Q: A loop proline, with an isoleucine and a lysine just before it, marks this site on a bacterial orotate phosphoribosyltransferase.

The target sequence is: MNAYQKNKILKTLAEKALKIAKEGELFSLASGKKSKYYLDGKIITMNPSLLEITANLLIQKINDQKIEINAIGGLTLGADPLAYAISLEAKSKDLNWLPFVVRKEKKNRGTGKQIEGLLDKNSNVIVLEDVTTTGSSALKAVEAMEDNGHNVIAILTMVDREEGSTHLFEKNKIPLISLFTLSELVKARTQPR

The starting minibinder, 63 residues long, is: SEKKAKKRKRKAKRIKFYQKWIEKTEKKGGVSPAMLEQMKKFLKELLEMDDDDDDDDDDDEEQ

How do the two meet?

A: Every structure and binding outcome here is computed rather than measured. That proline is the target's Pro175, and the binder's second helix surrounds it with Met35, Gln38, Met39 and Phe42. From the binder's first helix, Arg10 and Arg14 form salt bridges with target Asp147 and Glu146, respectively, while Phe17 lies against target Asn151 and Ile153.

Q: Call the best design so far the template, with each edit made to that binder. Should p.Gln38Ile bind better or worse than the template?

A: About the same, by prediction. In the second helix, binder Gln38 rests against target Pro175, and isoleucine does likewise. The proline ring presumably needs only some side-chain carbon nearby, which either residue supplies. The starting design remains the template.

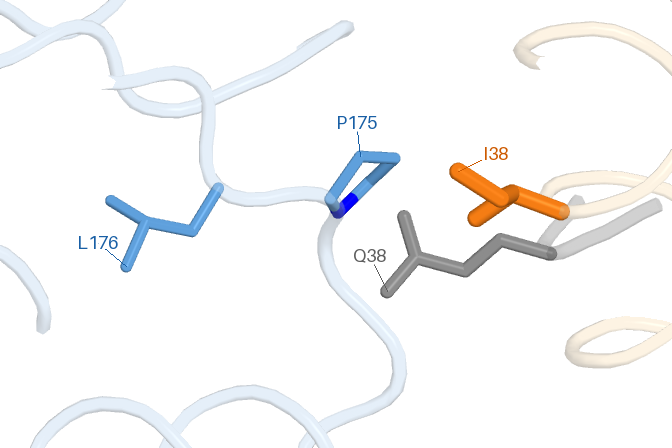
The p.Gln38Ile edit, with the old side chain in gray, the new one in orange, and target Pro175 and Leu176 in blue. Only one of the repeated predictions is pictured each time, with dashes for its possible hydrogen bonds; the text goes by what most predictions agree on, which may be fewer bonds.

Q: Is p.Lys24Phe tolerated without loss of affinity?

A: No, predicted affinity falls, so lysine stays. Neither residue at this position in the binder's first helix makes a lasting contact with the target, and the contacts do not explain the loss.

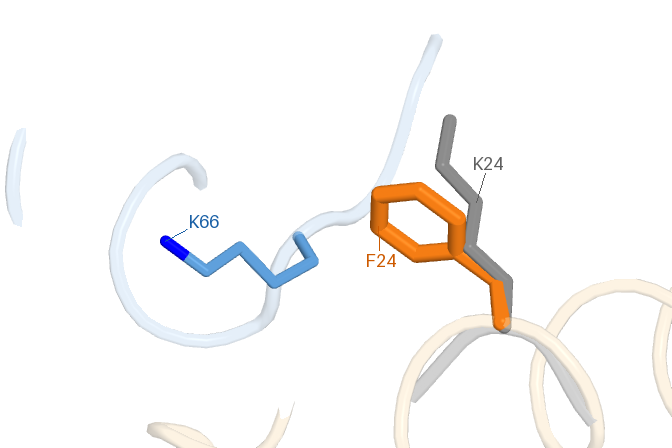
The p.Lys24Phe edit with target Lys66, the old binder superimposed on the new pose.

Q: Would leaving p.Met39Pro off the panel mean missing a better binder?

A: No, drop it, because predicted binding declines sharply. Binder Met39 sits against target Pro175, whereas the proline design cannot be placed on the target with any certainty. Proline lacks the backbone amide hydrogen a helix needs, so it may distort the second helix as well as remove methionine's nonpolar contact.

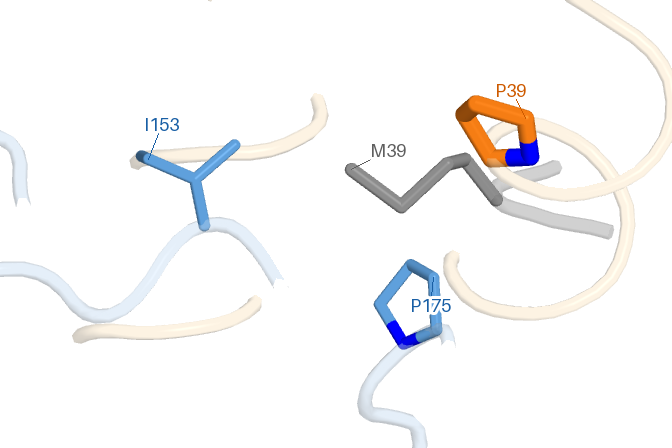
The p.Met39Pro edit with target Ile153 and Pro175.

Q: How does p.Tyr18Phe change binding?

A: It erodes predicted binding and is set aside. Binder Tyr18, in the first helix, hydrogen-bonds to the backbone of target Lys173. Phenylalanine has no hydroxyl for that bond and leans on target Pro175 instead. Binder Lys13 also stops nestling against target Gly149 and His150, so the loss cannot simply be assigned to the missing bond.

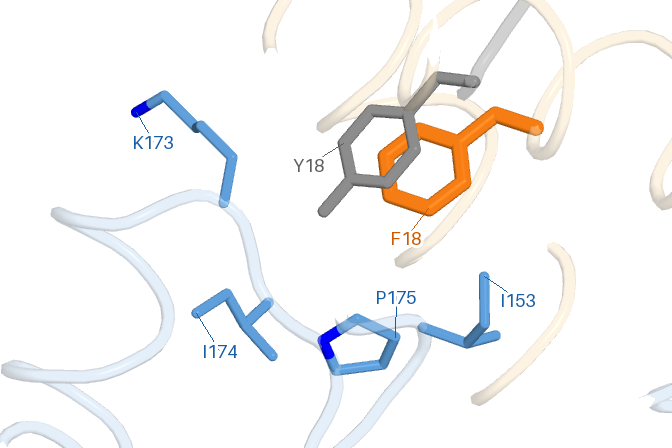
The p.Tyr18Phe edit with target Ile153, Lys173, Ile174 and Pro175.

Q: A quick check on p.Glu62Leu: gain, loss or wash?

A: A predicted wash, leaving the template as it is. Position 62 lies in the loop at the binder's end, where neither glutamate nor leucine holds on to the target. Trading charge for a nonpolar side chain probably matters little away from the interface.

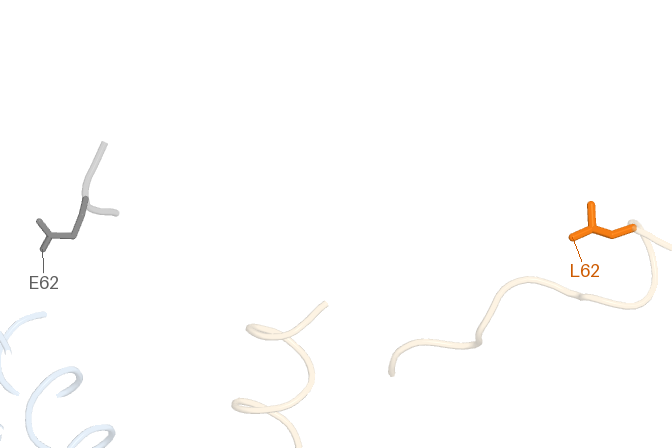
The p.Glu62Leu edit, with the old binder superimposed on the new pose and no target residue near enough to draw.

Q: If p.Tyr18Asp is the only difference from the template, does binding remain the same?

A: Yes, it is expected to stay about the same, and the template keeps tyrosine. Aspartate gives up the bond to the backbone of target Lys173 and finds no stable partner. Elsewhere, binder Phe17 gains contact with target Asn124, and binder Met49 with target Lys173, which may compensate. Phenylalanine and aspartate both lose the hydrogen bond yet fare differently, so that bond alone does not seem to decide the outcome.

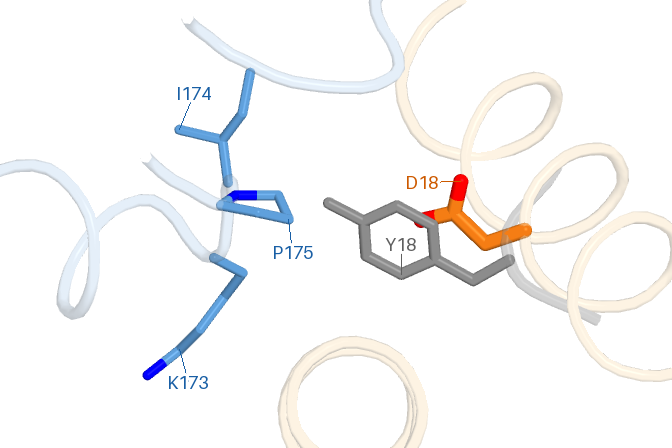
The p.Tyr18Asp edit with target Lys173, Ile174 and Pro175.

Q: For deciding what to keep, should p.Lys13Phe bind better or worse than the template?

A: Worse, by prediction, so it is not kept. From the first helix, binder Lys13 hydrogen-bonds to target Asn122, Asn151 and the backbone of Gly149, and lies along target Gly149 and His150. Phenylalanine only rests against target Asn151, which binder Phe17 no longer contacts. Binder Trp21 gains a bond to the backbone of target Gln65, apparently too little to compensate. This polar target loop seems to prefer a side chain that can hydrogen-bond.

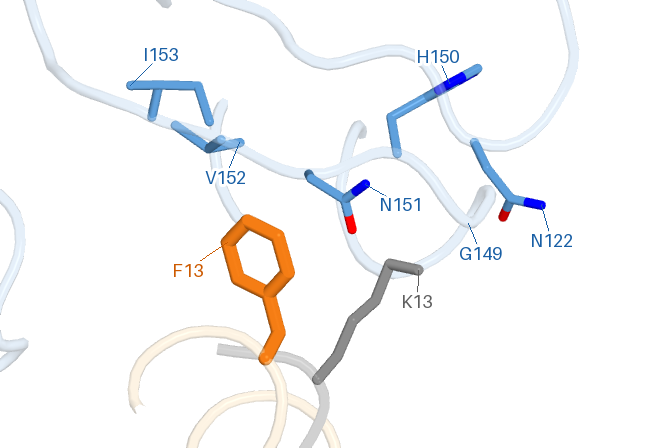
The p.Lys13Phe edit with target Asn122, Gly149, His150 and Asn151.

Q: Can the binder take p.Met49Glu without losing affinity?

A: Yes, modelled affinity is essentially unchanged, and the template stands. Binder Met49, in a loop, only grazes target Lys173, and glutamate merely brushes target Lys171 and Lys173. The charges are complementary, but no steady salt bridge forms, which may be why nothing is gained.

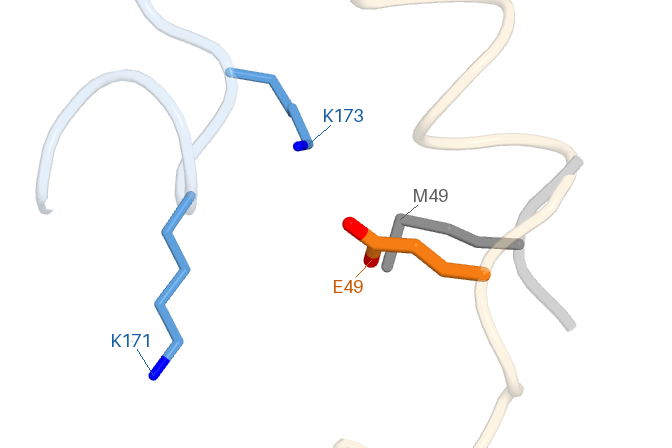
The p.Met49Glu edit with target Lys171 and Lys173.

Q: Would passing over p.Arg14Ala mean missing a better binder?

A: No, predicted binding is far worse, so it can go. In the first helix, binder Arg14 forms a salt bridge with target Glu146, hydrogen-bonds to the backbone of target Asn172 and presses against target Ile174. With alanine, no reliable bound arrangement emerges. A methyl group has neither arginine's reach nor its charge and hydrogen-bond donors, so the edit probably removes an anchor.

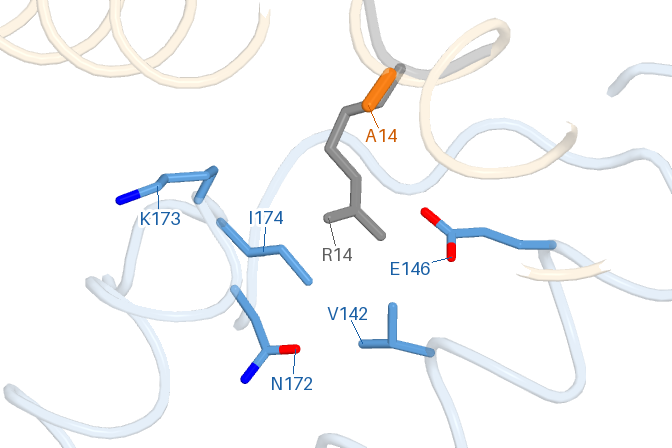
The p.Arg14Ala design superimposed on the earlier pose, with target Val142, Glu146, Asn172, Lys173 and Ile174.

Q: Briefly, what does p.Phe42Leu do to binding?

A: It leaves predicted binding about as it is. Binder Phe42, in the second helix, covers target Glu170, Lys173, Ile174 and Pro175, and leucine reaches all but Glu170. Binder Phe17 and Trp21 also pick up contacts with target Asn124 and Ile153, respectively. A smaller nonpolar side chain seems adequate here, but the template keeps phenylalanine.

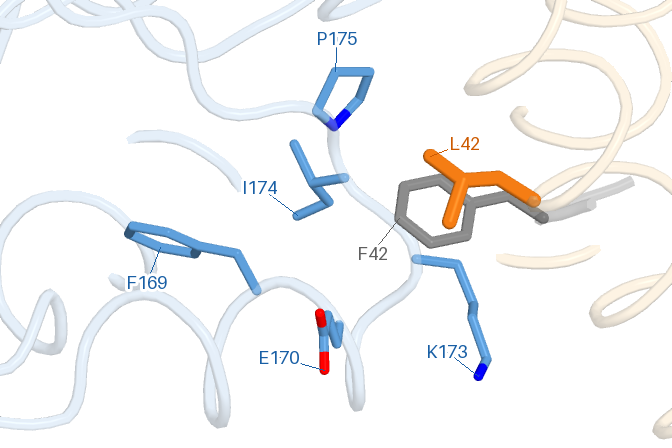
The p.Phe42Leu edit with target Phe169, Glu170, Lys173, Ile174 and Pro175.

Q: Is p.Arg14Leu a gain, a loss or a wash?

A: A predicted loss, so arginine stays. Leucine forfeits the contacts with target Glu146, Asn172 and Ile174, and only skims target Val152 and Lys173. Binder Arg10 takes over the salt bridge to Glu146 and the bond to the Asn172 backbone, abandoning target Glu143 and Asp147. That substitution may explain why the loss is milder than with alanine, and it suggests this spot favors arginine's charged tip.

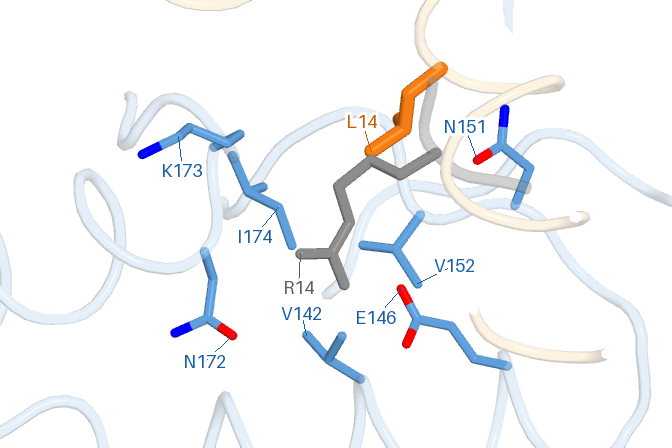
The p.Arg14Leu edit with target Glu146, Val152, Asn172, Lys173 and Ile174.

Q: With p.Phe42Tyr as the only difference from the template, does binding remain the same?

A: No, it is predicted to increase, and this design becomes the template. Tyrosine covers target Glu170, Lys173, Ile174 and Pro175, just as phenylalanine does. Binder Phe17 gains contact with target Asn124, while binder Lys13 loses its bond to target Asn122. The hydroxyl may suit the charged surroundings, but it makes no identified hydrogen bond, and the contacts do not clearly explain the gain.

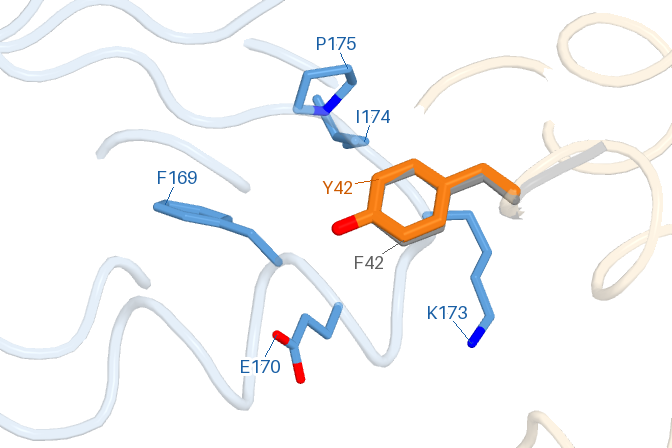
The p.Phe42Tyr edit with target Phe169, Glu170, Lys173, Ile174 and Pro175.

Q: Should p.Lys13His bind better or worse than this template, which carries Tyr42?

A: Better, by prediction, so the template now carries both edits. Lysine hydrogen-bonds to target Asn151 and the backbone of target Gly149. Histidine keeps the Asn151 bond, bonds to the backbone of target His150 instead, and settles against target Glu146 and Gly149. Given the phenylalanine result here, a ring alone seems insufficient. Histidine probably fits because it combines a compact flat surface with nitrogens that can hydrogen-bond.

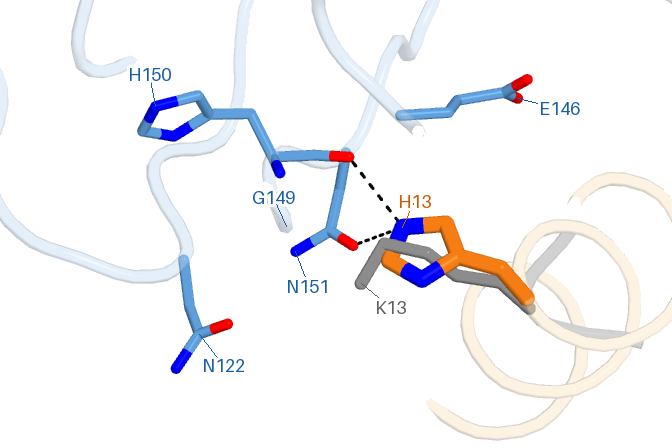
The p.Lys13His edit with target Asn122, Glu146, Gly149, His150 and Asn151.

Q: Is p.Asp58Pro tolerated with no cost in affinity?

A: Yes, computed affinity holds about level, and the template is unchanged. Neither aspartate nor proline keeps contact with the target from this loop in the binder's acidic tail. Proline is plausibly easier to accommodate here than within an interface helix.

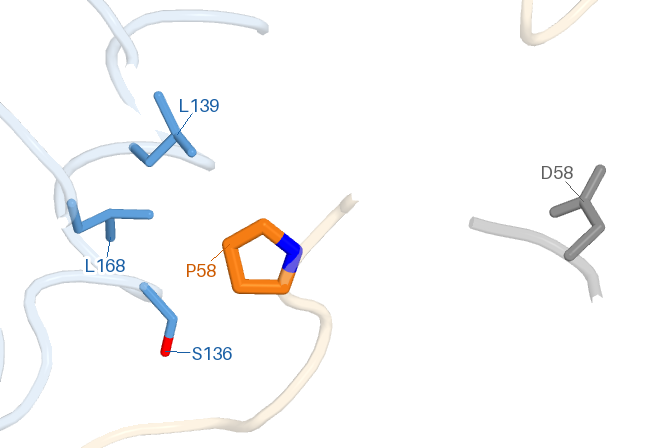
The p.Asp58Pro edit with target Ser136, Leu139 and Leu168, the old binder superimposed on the new pose.

Q: And p.Asp57Val: gain, loss or wash?

A: A wash in the predictions, so it is not carried forward. Position 57 is in the binder's third helix, and neither aspartate nor valine engages the target consistently. There appears to be little interaction there to lose or improve.

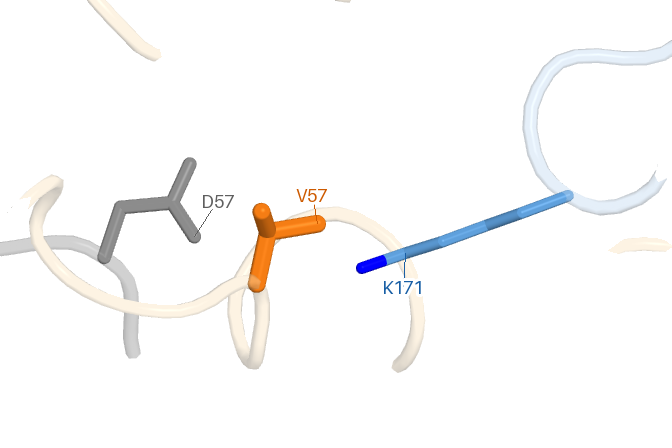
The p.Asp57Val edit with target Lys171, the old binder superimposed on the new pose.

Q: Which design comes out best overall?

A: The one carrying p.Lys13His/p.Phe42Tyr. It is predicted to bind far better than the starting design, and its interface is modelled with confidence.

Its sequence is: SEKKAKKRKRKAHRIKFYQKWIEKTEKKGGVSPAMLEQMKKYLKELLEMDDDDDDDDDDDEEQ

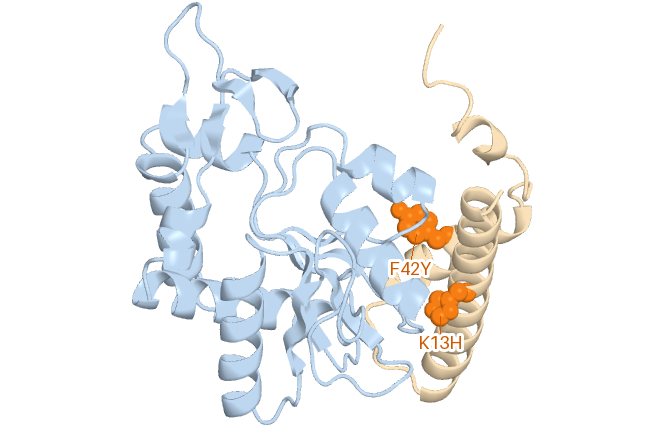
The whole final complex, with the target in pale blue, the binder in pale orange, and binder His13 and Tyr42 as orange spheres.

Q: What does this target want from a binder?

A: On the binder's first helix, the predictions favor arginine at 14 to reach target Glu146 and the Asn172 backbone, and histidine at 13 to hydrogen-bond with the target loop at His150 and Asn151. Binder Arg10 pairs with target Glu143 and Asp147, and binder Phe17 covers target Asn124, Asn151 and Ile153, though no edit tests either.

On the second helix, they favor covering target Lys173, Ile174 and Pro175, with methionine retained at binder position 39 and tyrosine ahead of phenylalanine or leucine at 42. Binder positions 38, 49, 57, 58 and 62 accept the replacements tried without a predicted benefit.

The predictions argue against alanine or leucine at binder position 14, proline at 39, and phenylalanine at 13, 18 or 24. They favor charge and hydrogen bonding toward the target's acidic helix and polar loop, and an intact helix with largely nonpolar contacts around its proline.